Interviewer: The target is 3-dehydroquinate dehydratase from Xanthomonadales, with this sequence: MSILILQGRHLSSKPLQSHFLLELRGLAAAVGRNLELRPCASLRELVGSLRAARRRRSEFVLLDPGELAPHALAEPEALRQALEELPSAYIEVHDASATTLDDRLRAHAPPLATIVINGDLAMSYRIALGIALRRLSR

The starting minibinder is: RKKYRIALFLQPPGDRSISSARFEEAREYAEKGDPTVVIFINLRSFEDFGLTEEEIEEWMAEIYDAAQEALNA

Structure prediction before any mutation:
Amino acid sequence: MSILILQGRHLSSKPLQSHFLLELRGLAAAVGRNLELRPCASLRELVGSLRAARRRRSEFVLLDPGELAPHALAEPEALRQALEELPSAYIEVHDASATTLDDRLRAHAPPLATIVINGDLAMSYRIALGIALRRLSR
Amino acid sequence: RKKYRIALFLQPPGDRSISSARFEEAREYAEKGDPTVVIFINLRSFEDFGLTEEEIEEWMAEIYDAAQEALNA
């Protein structure tokens, strides 16, 4: 039973610390869930990982597009289709409003929530995980 | 530690004008040193799970509580 975290590119901000990621894994493990974190360096990797979530039977996805979000409008069909085919709910997490996915990409498969905390990606992750775990425990 | 305001915005599917206005408001507060957690909640996602309006209100409260719990940790 797993939650998939797709981590897009963040060249202009500090990377998430390994201690913080370990803390998140502990929170999920306390309720019997495994966190699977997958760094995505390109839009193609992000799309491929979304499609793989079906094969992995991920129960929930935390989507952190980062600096990949502007690239999605140049080739919108693949990401839109991958989101539409996602079998689970997902939450978008952001440290800036500029990285939110365009609503045209999400129109038929909107996220459960989109979280934006200016300059604090770690807290966006923490809140998204909390929501996901509450959702899964119902 | 940082003290965040929590701003929940209900977002109908495809209504980007409301989202854009709320993003600008949140950005303005952040520029003034008022850190804000902005959470957009898409009603279509809850409709797709068959929730009533009452159940949606309960989930909005749970989302707020999850955010508060994370901020207070």

Designer: Every structure and outcome here is a computed view of the interface, not a laboratory measurement.

Interviewer: The first step changes the binder's F to R at position 23 and E to P at position 69. What happens?

Designer: The variant is a far poorer predicted binder, with no reliable placement on the target. F23, in the first helix, had no consistent contact, but E69, in the third, formed a salt bridge with the target's R134. Proline removes that charge and tends to disrupt helices, making it the likelier culprit. The starting design remains the current lead.

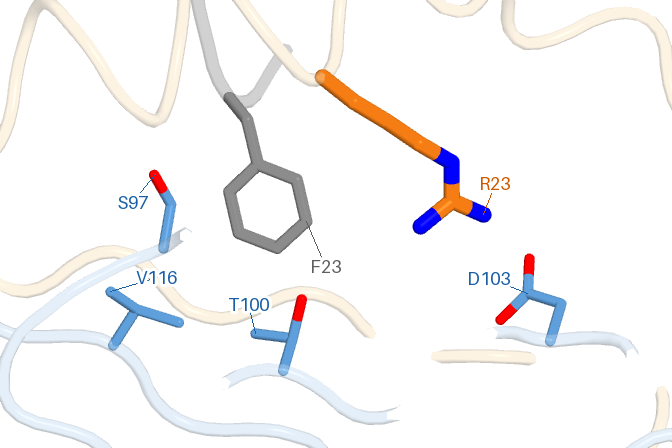
F to R at position 23 near the target's S97, T100, D103 and V116, with the variant overlaid on the earlier pose, the old side chain gray, the new one orange and target residues blue. Dashes in these pictures mark polar contacts in a single prediction; some don't hold up in repeat predictions, and the text doesn't count them.

Interviewer: What about N to Q at position 42, E to F at 62 and I to L at 63?

Designer: That comes out behind in the prediction. On the binder's second strand, Q42 trades contact with the target's P110 for a hydrogen bond to its D103. In the third helix, F62 lies against the target's R134, R135 and R138 but cannot keep the salt bridge to R138, while L63 retains the target's I131 and adds A113. The lost charge pair may outweigh the new packing.

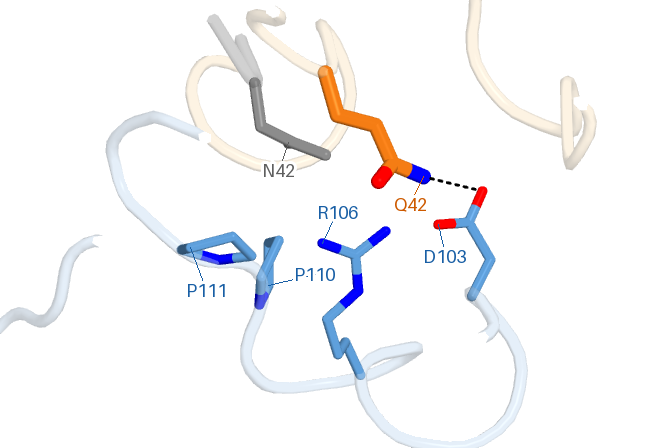
N to Q at position 42, with the target's D103, R106, P110 and P111.

Interviewer: And L to I at position 51, with A to G at 66?

Designer: The pair is computed to be strongly unfavorable, and no dependable pose emerges. The binder's L51 is a loop residue without a lasting contact, whereas its A66 rested against the target's I131 and R134. Glycine gives up that methyl group and makes a helix more flexible, which could explain the loss.

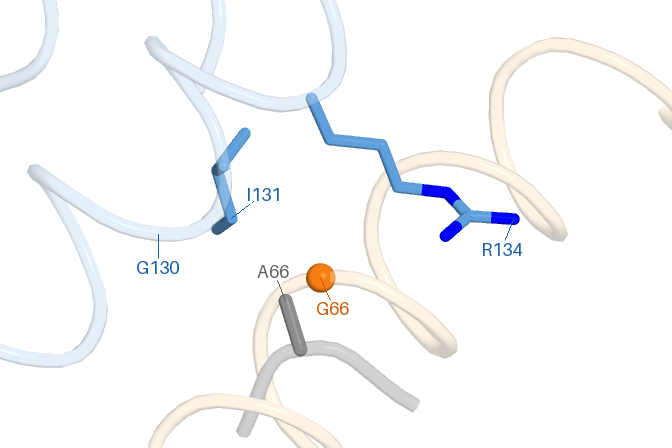
A to G at position 66, with the target's G130, I131 and R134.

Interviewer: Next is K to E at position 2 and N to I at 42.

Designer: This falls far behind in the prediction, again without a trustworthy pose. The binder's K2 formed a salt bridge with the target's D120, and glutamate would put two negative charges together. Isoleucine also replaces a polar side chain beside the target's P110. Either edit could be responsible.

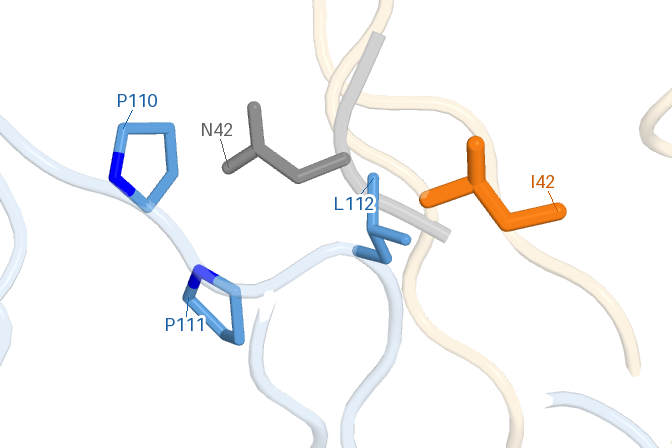
N to I at position 42, with the target's P110, P111 and L112.

Interviewer: How about A to L at position 30 and A to V at 66?

Designer: That is a better predicted binder, and it becomes the current lead. In the first helix, A30 only grazed the target's N118. Leucine packs against V116 and N118, and its backbone hydrogen-bonds to N118. The binder's V66 adds the target's G130 to I131 and R134, and its N42 gains a backbone hydrogen bond with the target's L112. Both larger side chains plausibly fill space that alanine left empty.

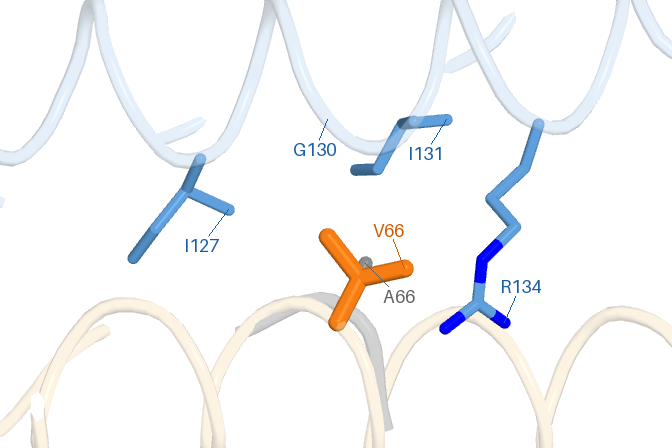
A to V at position 66, with the target's I127, G130, I131 and R134.

Interviewer: From there, what do L to I at position 30 and V to H at 37 do?

Designer: They are computed to be highly unfavorable. The binder's I30 loses the target's V116 and the hydrogen bond to N118, perhaps because isoleucine branches closer to the backbone. On the second strand, V37 sat against the target's I117 and I127, while H37 merely brushes N118. A polar ring seems ill suited to that hydrophobic patch.

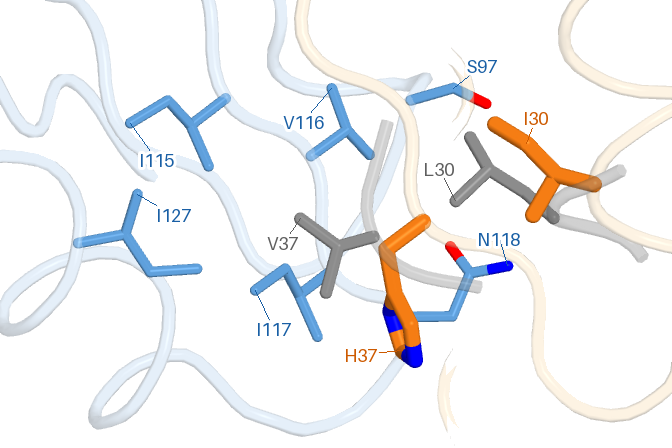
L to I at position 30 and V to H at 37, with the target's S97, I115, V116, I117, N118 and I127.

Interviewer: Suppose we take R to M at position 16, V to T at 38 and A to L at 67.

Designer: The prediction puts that well behind the current lead. The binder's loop residue 16 shifts from the target's A107 to P110, T38 keeps the backbone pairing with the target's V116, and L67 still meets its I127. A few contacts even appear elsewhere, so the contacts don't explain this drop.

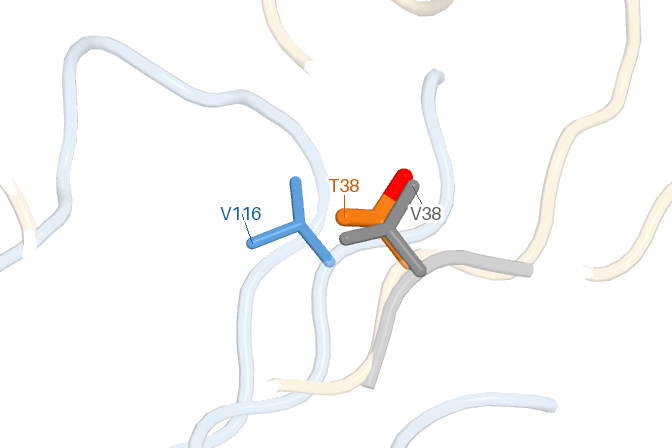
V to T at position 38, with the target's V116.

Interviewer: What of L to R at position 30 and V to P at 38?

Designer: The result is a much poorer predicted binder. The binder's R30 keeps only its packing against the target's N118. Its V38 was paired backbone to backbone with the target's V116, and proline, lacking an amide hydrogen, loses that pairing. The binder's Y4 and V37 also lose the target's I117 and I127, respectively, suggesting that the strand edge loosens.

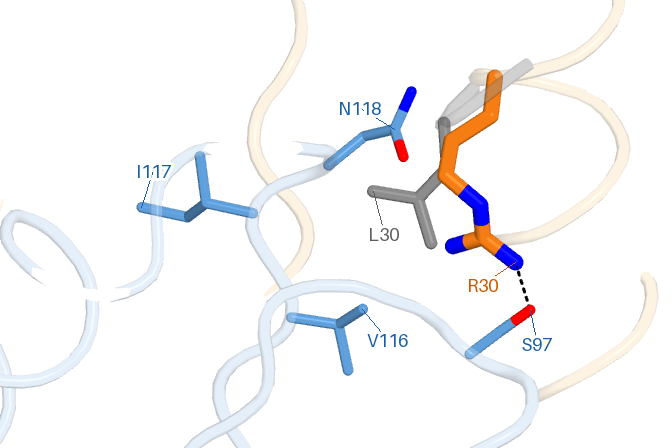
L to R at position 30, with the target's S97, V116, I117 and N118.

Interviewer: Then comes N to H at position 42 and L to H at 51.

Designer: This comes out ahead in the prediction, and both edits join the current lead. The binder's H42 keeps the backbone bond to the target's L112, extends its packing from P110 through T114, and hydrogen-bonds to T114. Histidine offers a flat ring as well as polar atoms, which appears to suit this junction of loop and strand. The binder's H51 makes no consistent contact here, so position 42 is the likelier source, though it isn't isolated.

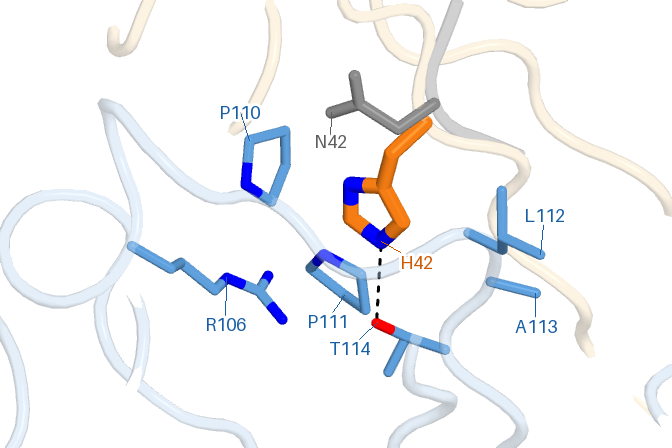
N to H at position 42, with the target's R106, P110, P111, L112, A113 and T114.

Interviewer: And F to W at position 40, with S to A at 45?

Designer: The prediction is about level, so the current lead stays. On the second strand, W40 packs against the target's T114 and pairs with its backbone, just as phenylalanine did. In the second helix, A45 gains the target's P110 and L112, where serine had no stable contact in this lead. Losses elsewhere, including those of the binder's F23 and R27 with the target's S97, may offset that.

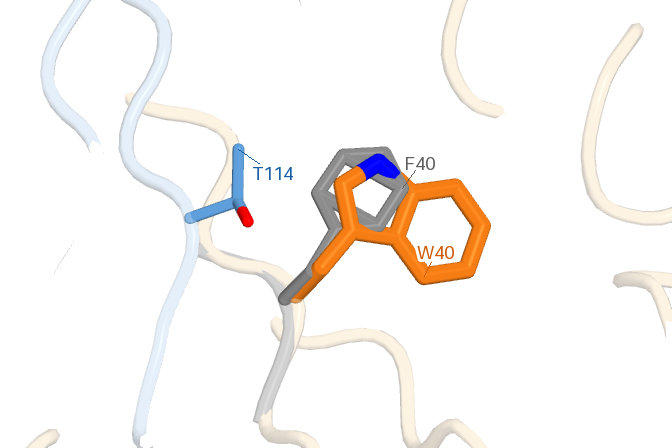
F to W at position 40, with the target's T114.

Interviewer: What about F to Y at position 40 and V to I at 66?

Designer: Those are computed to be roughly neutral and aren't kept. The binder's Y40 holds the same contacts with the target's T114, and its I66 the same ones with G130, I131 and R134. Both positions seem to tolerate a little extra bulk without finding new partners.

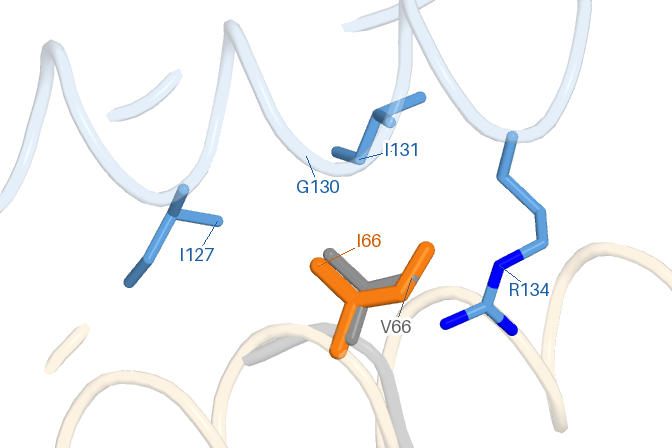
V to I at position 66, with the target's I127, G130, I131 and R134.

Interviewer: Now Y to L at position 4 and T to L at 36.

Designer: That makes a poorer predicted binder. The binder's Y4, in a loop, lay against the target's I117 and D120 and hydrogen-bonded to D120. Leucine is shorter, has no hydroxyl and keeps none of this. Position 36, on the second strand, only skims the target either way, so losing tyrosine probably matters more.

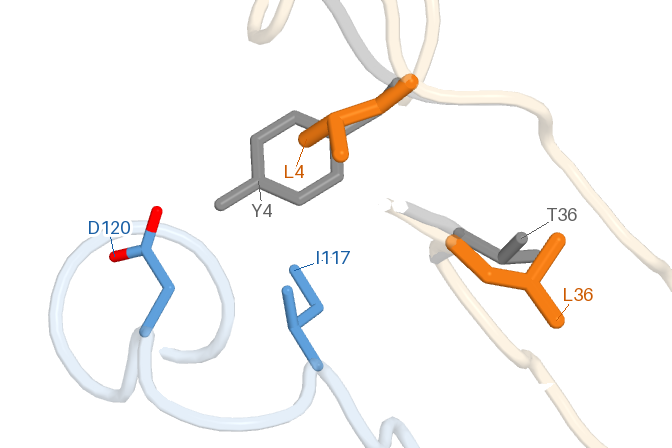
Y to L at position 4 and T to L at 36, with the target's I117 and D120.

Interviewer: How do L to N at position 30 and A to K at 70 fare?

Designer: They trail by a wide margin in the prediction. The binder's N30 loses the target's V116 and the hydrogen bond to N118, as isoleucine and arginine did. In the third helix, K70 still touches the target's R126 and I127, but brings a positive charge near that arginine. Both may contribute.

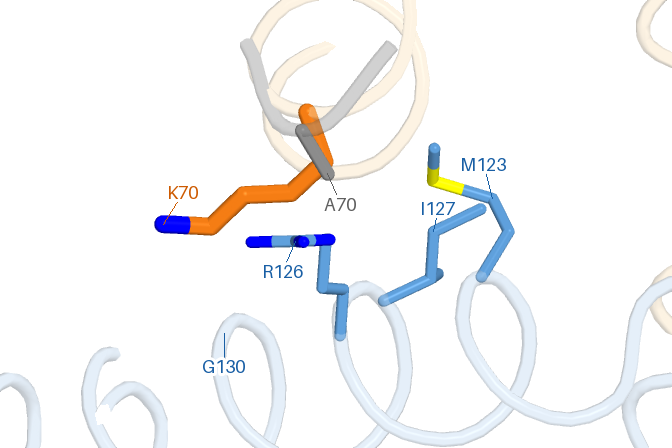
A to K at position 70, with the target's M123, R126, I127 and G130.

Interviewer: Take F to K at position 23, F to W at 40 and F to R at 49.

Designer: This set is computed to be strongly favorable, and it becomes the current lead. The binder's K23 exchanges packing on the target's S97 and T100 for a salt bridge with D103. In the second helix, F49 hardly reached the target's R135, whereas R49 hydrogen-bonds to the backbone of S88 and packs against A89, despite R135's like charge nearby. The binder's R44 also gains the target's A107 and H108.

W40 keeps its contacts and was part of a neutral pair earlier, so the new polar contacts probably matter more. Arginine at 23 appeared in an unfavorable variant, but alongside proline at 69, so that says little against a positive charge here.

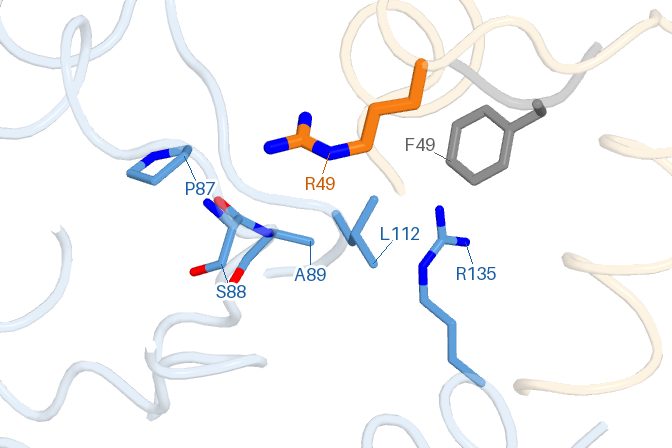
F to R at position 49, with the target's P87, S88, A89, L112 and R135 and the old binder overlaid on the new pose.

Interviewer: What follows from V to L at position 37 and H to Y at 51?

Designer: The variant comes out behind in the prediction. The binder's L37 still meets the target's I117 and I127, and Y51 keeps a hydrogen bond to the target's R135 that H51 makes in the current lead. However, the binder's Y4 loses the target's D120, and its L71 loses I127. The larger leucine may nudge those neighbors away.

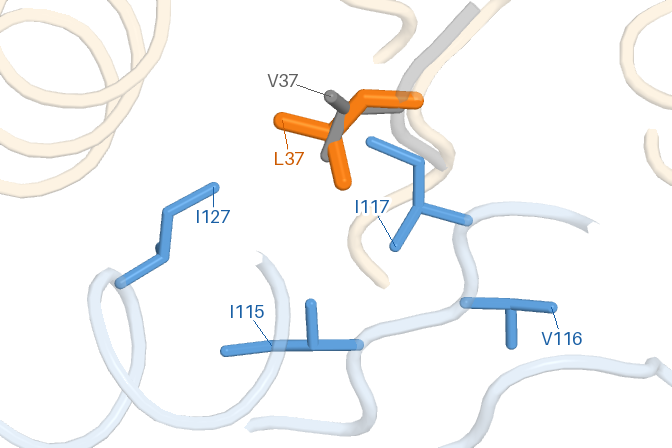
V to L at position 37, with the target's I115, V116, I117 and I127.

Interviewer: And Y to N at position 4, E to K at 31 and S to W at 45?

Designer: That is a far poorer predicted binder. The binder's N4 loses the target's I117 and D120, and K31 loses a faint touch on its N118. W45 spreads to the target's A89, P111 and R135 but gives up the hydrogen bond that serine now makes to P110's backbone. The binder's R49 loses the target's S88 and A89, possibly crowded out by tryptophan.

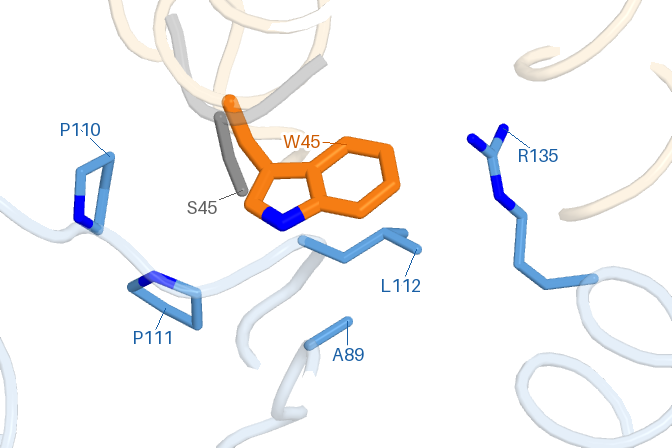
S to W at position 45, with the target's A89, P110, P111, L112 and R135.

Interviewer: Which design is best overall?

Designer: The current lead, with K23, L30, W40, H42, R49, H51 and V66, is a far better predicted binder than the start, and its modelled interface is confident. Its sequence is: RKKYRIALFLQPPGDRSISSARKEEAREYLEKGDPTVVIWIHLRSFEDRGHTEEEIEEWMAEIYDVAQEALNA

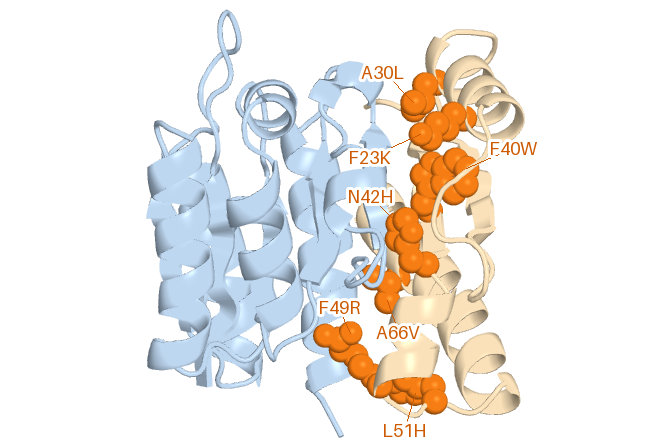
The whole final complex, with the target pale blue, the binder pale orange and side chains that differ from the start as orange spheres.

Interviewer: So what does this target want from a binder?

Designer: The predictions favor a strand whose positions 38, 40 and 42 pair with the backbone of the target's V116, T114 and L112, with an aromatic ring at 40 and histidine at 42. They favor hydrophobic side chains of fitting size: leucine at 30 against the target's V116, valine at 37 against I117 and I127, and valine or isoleucine at 66 against G130 and I131.

Around that core, they favor the binder's Y4 at the target's D120, K23 at D103, R49 at S88's backbone, and glutamates at 62 and 69 near R134. Since the edits came in groups, individual preferences are inferred. The predictions argue against proline in the pairing strand, proline or glycine in the third helix, polar replacements at 30 or 37, losing tyrosine at 4, and bulk at 45 that may displace its neighbors.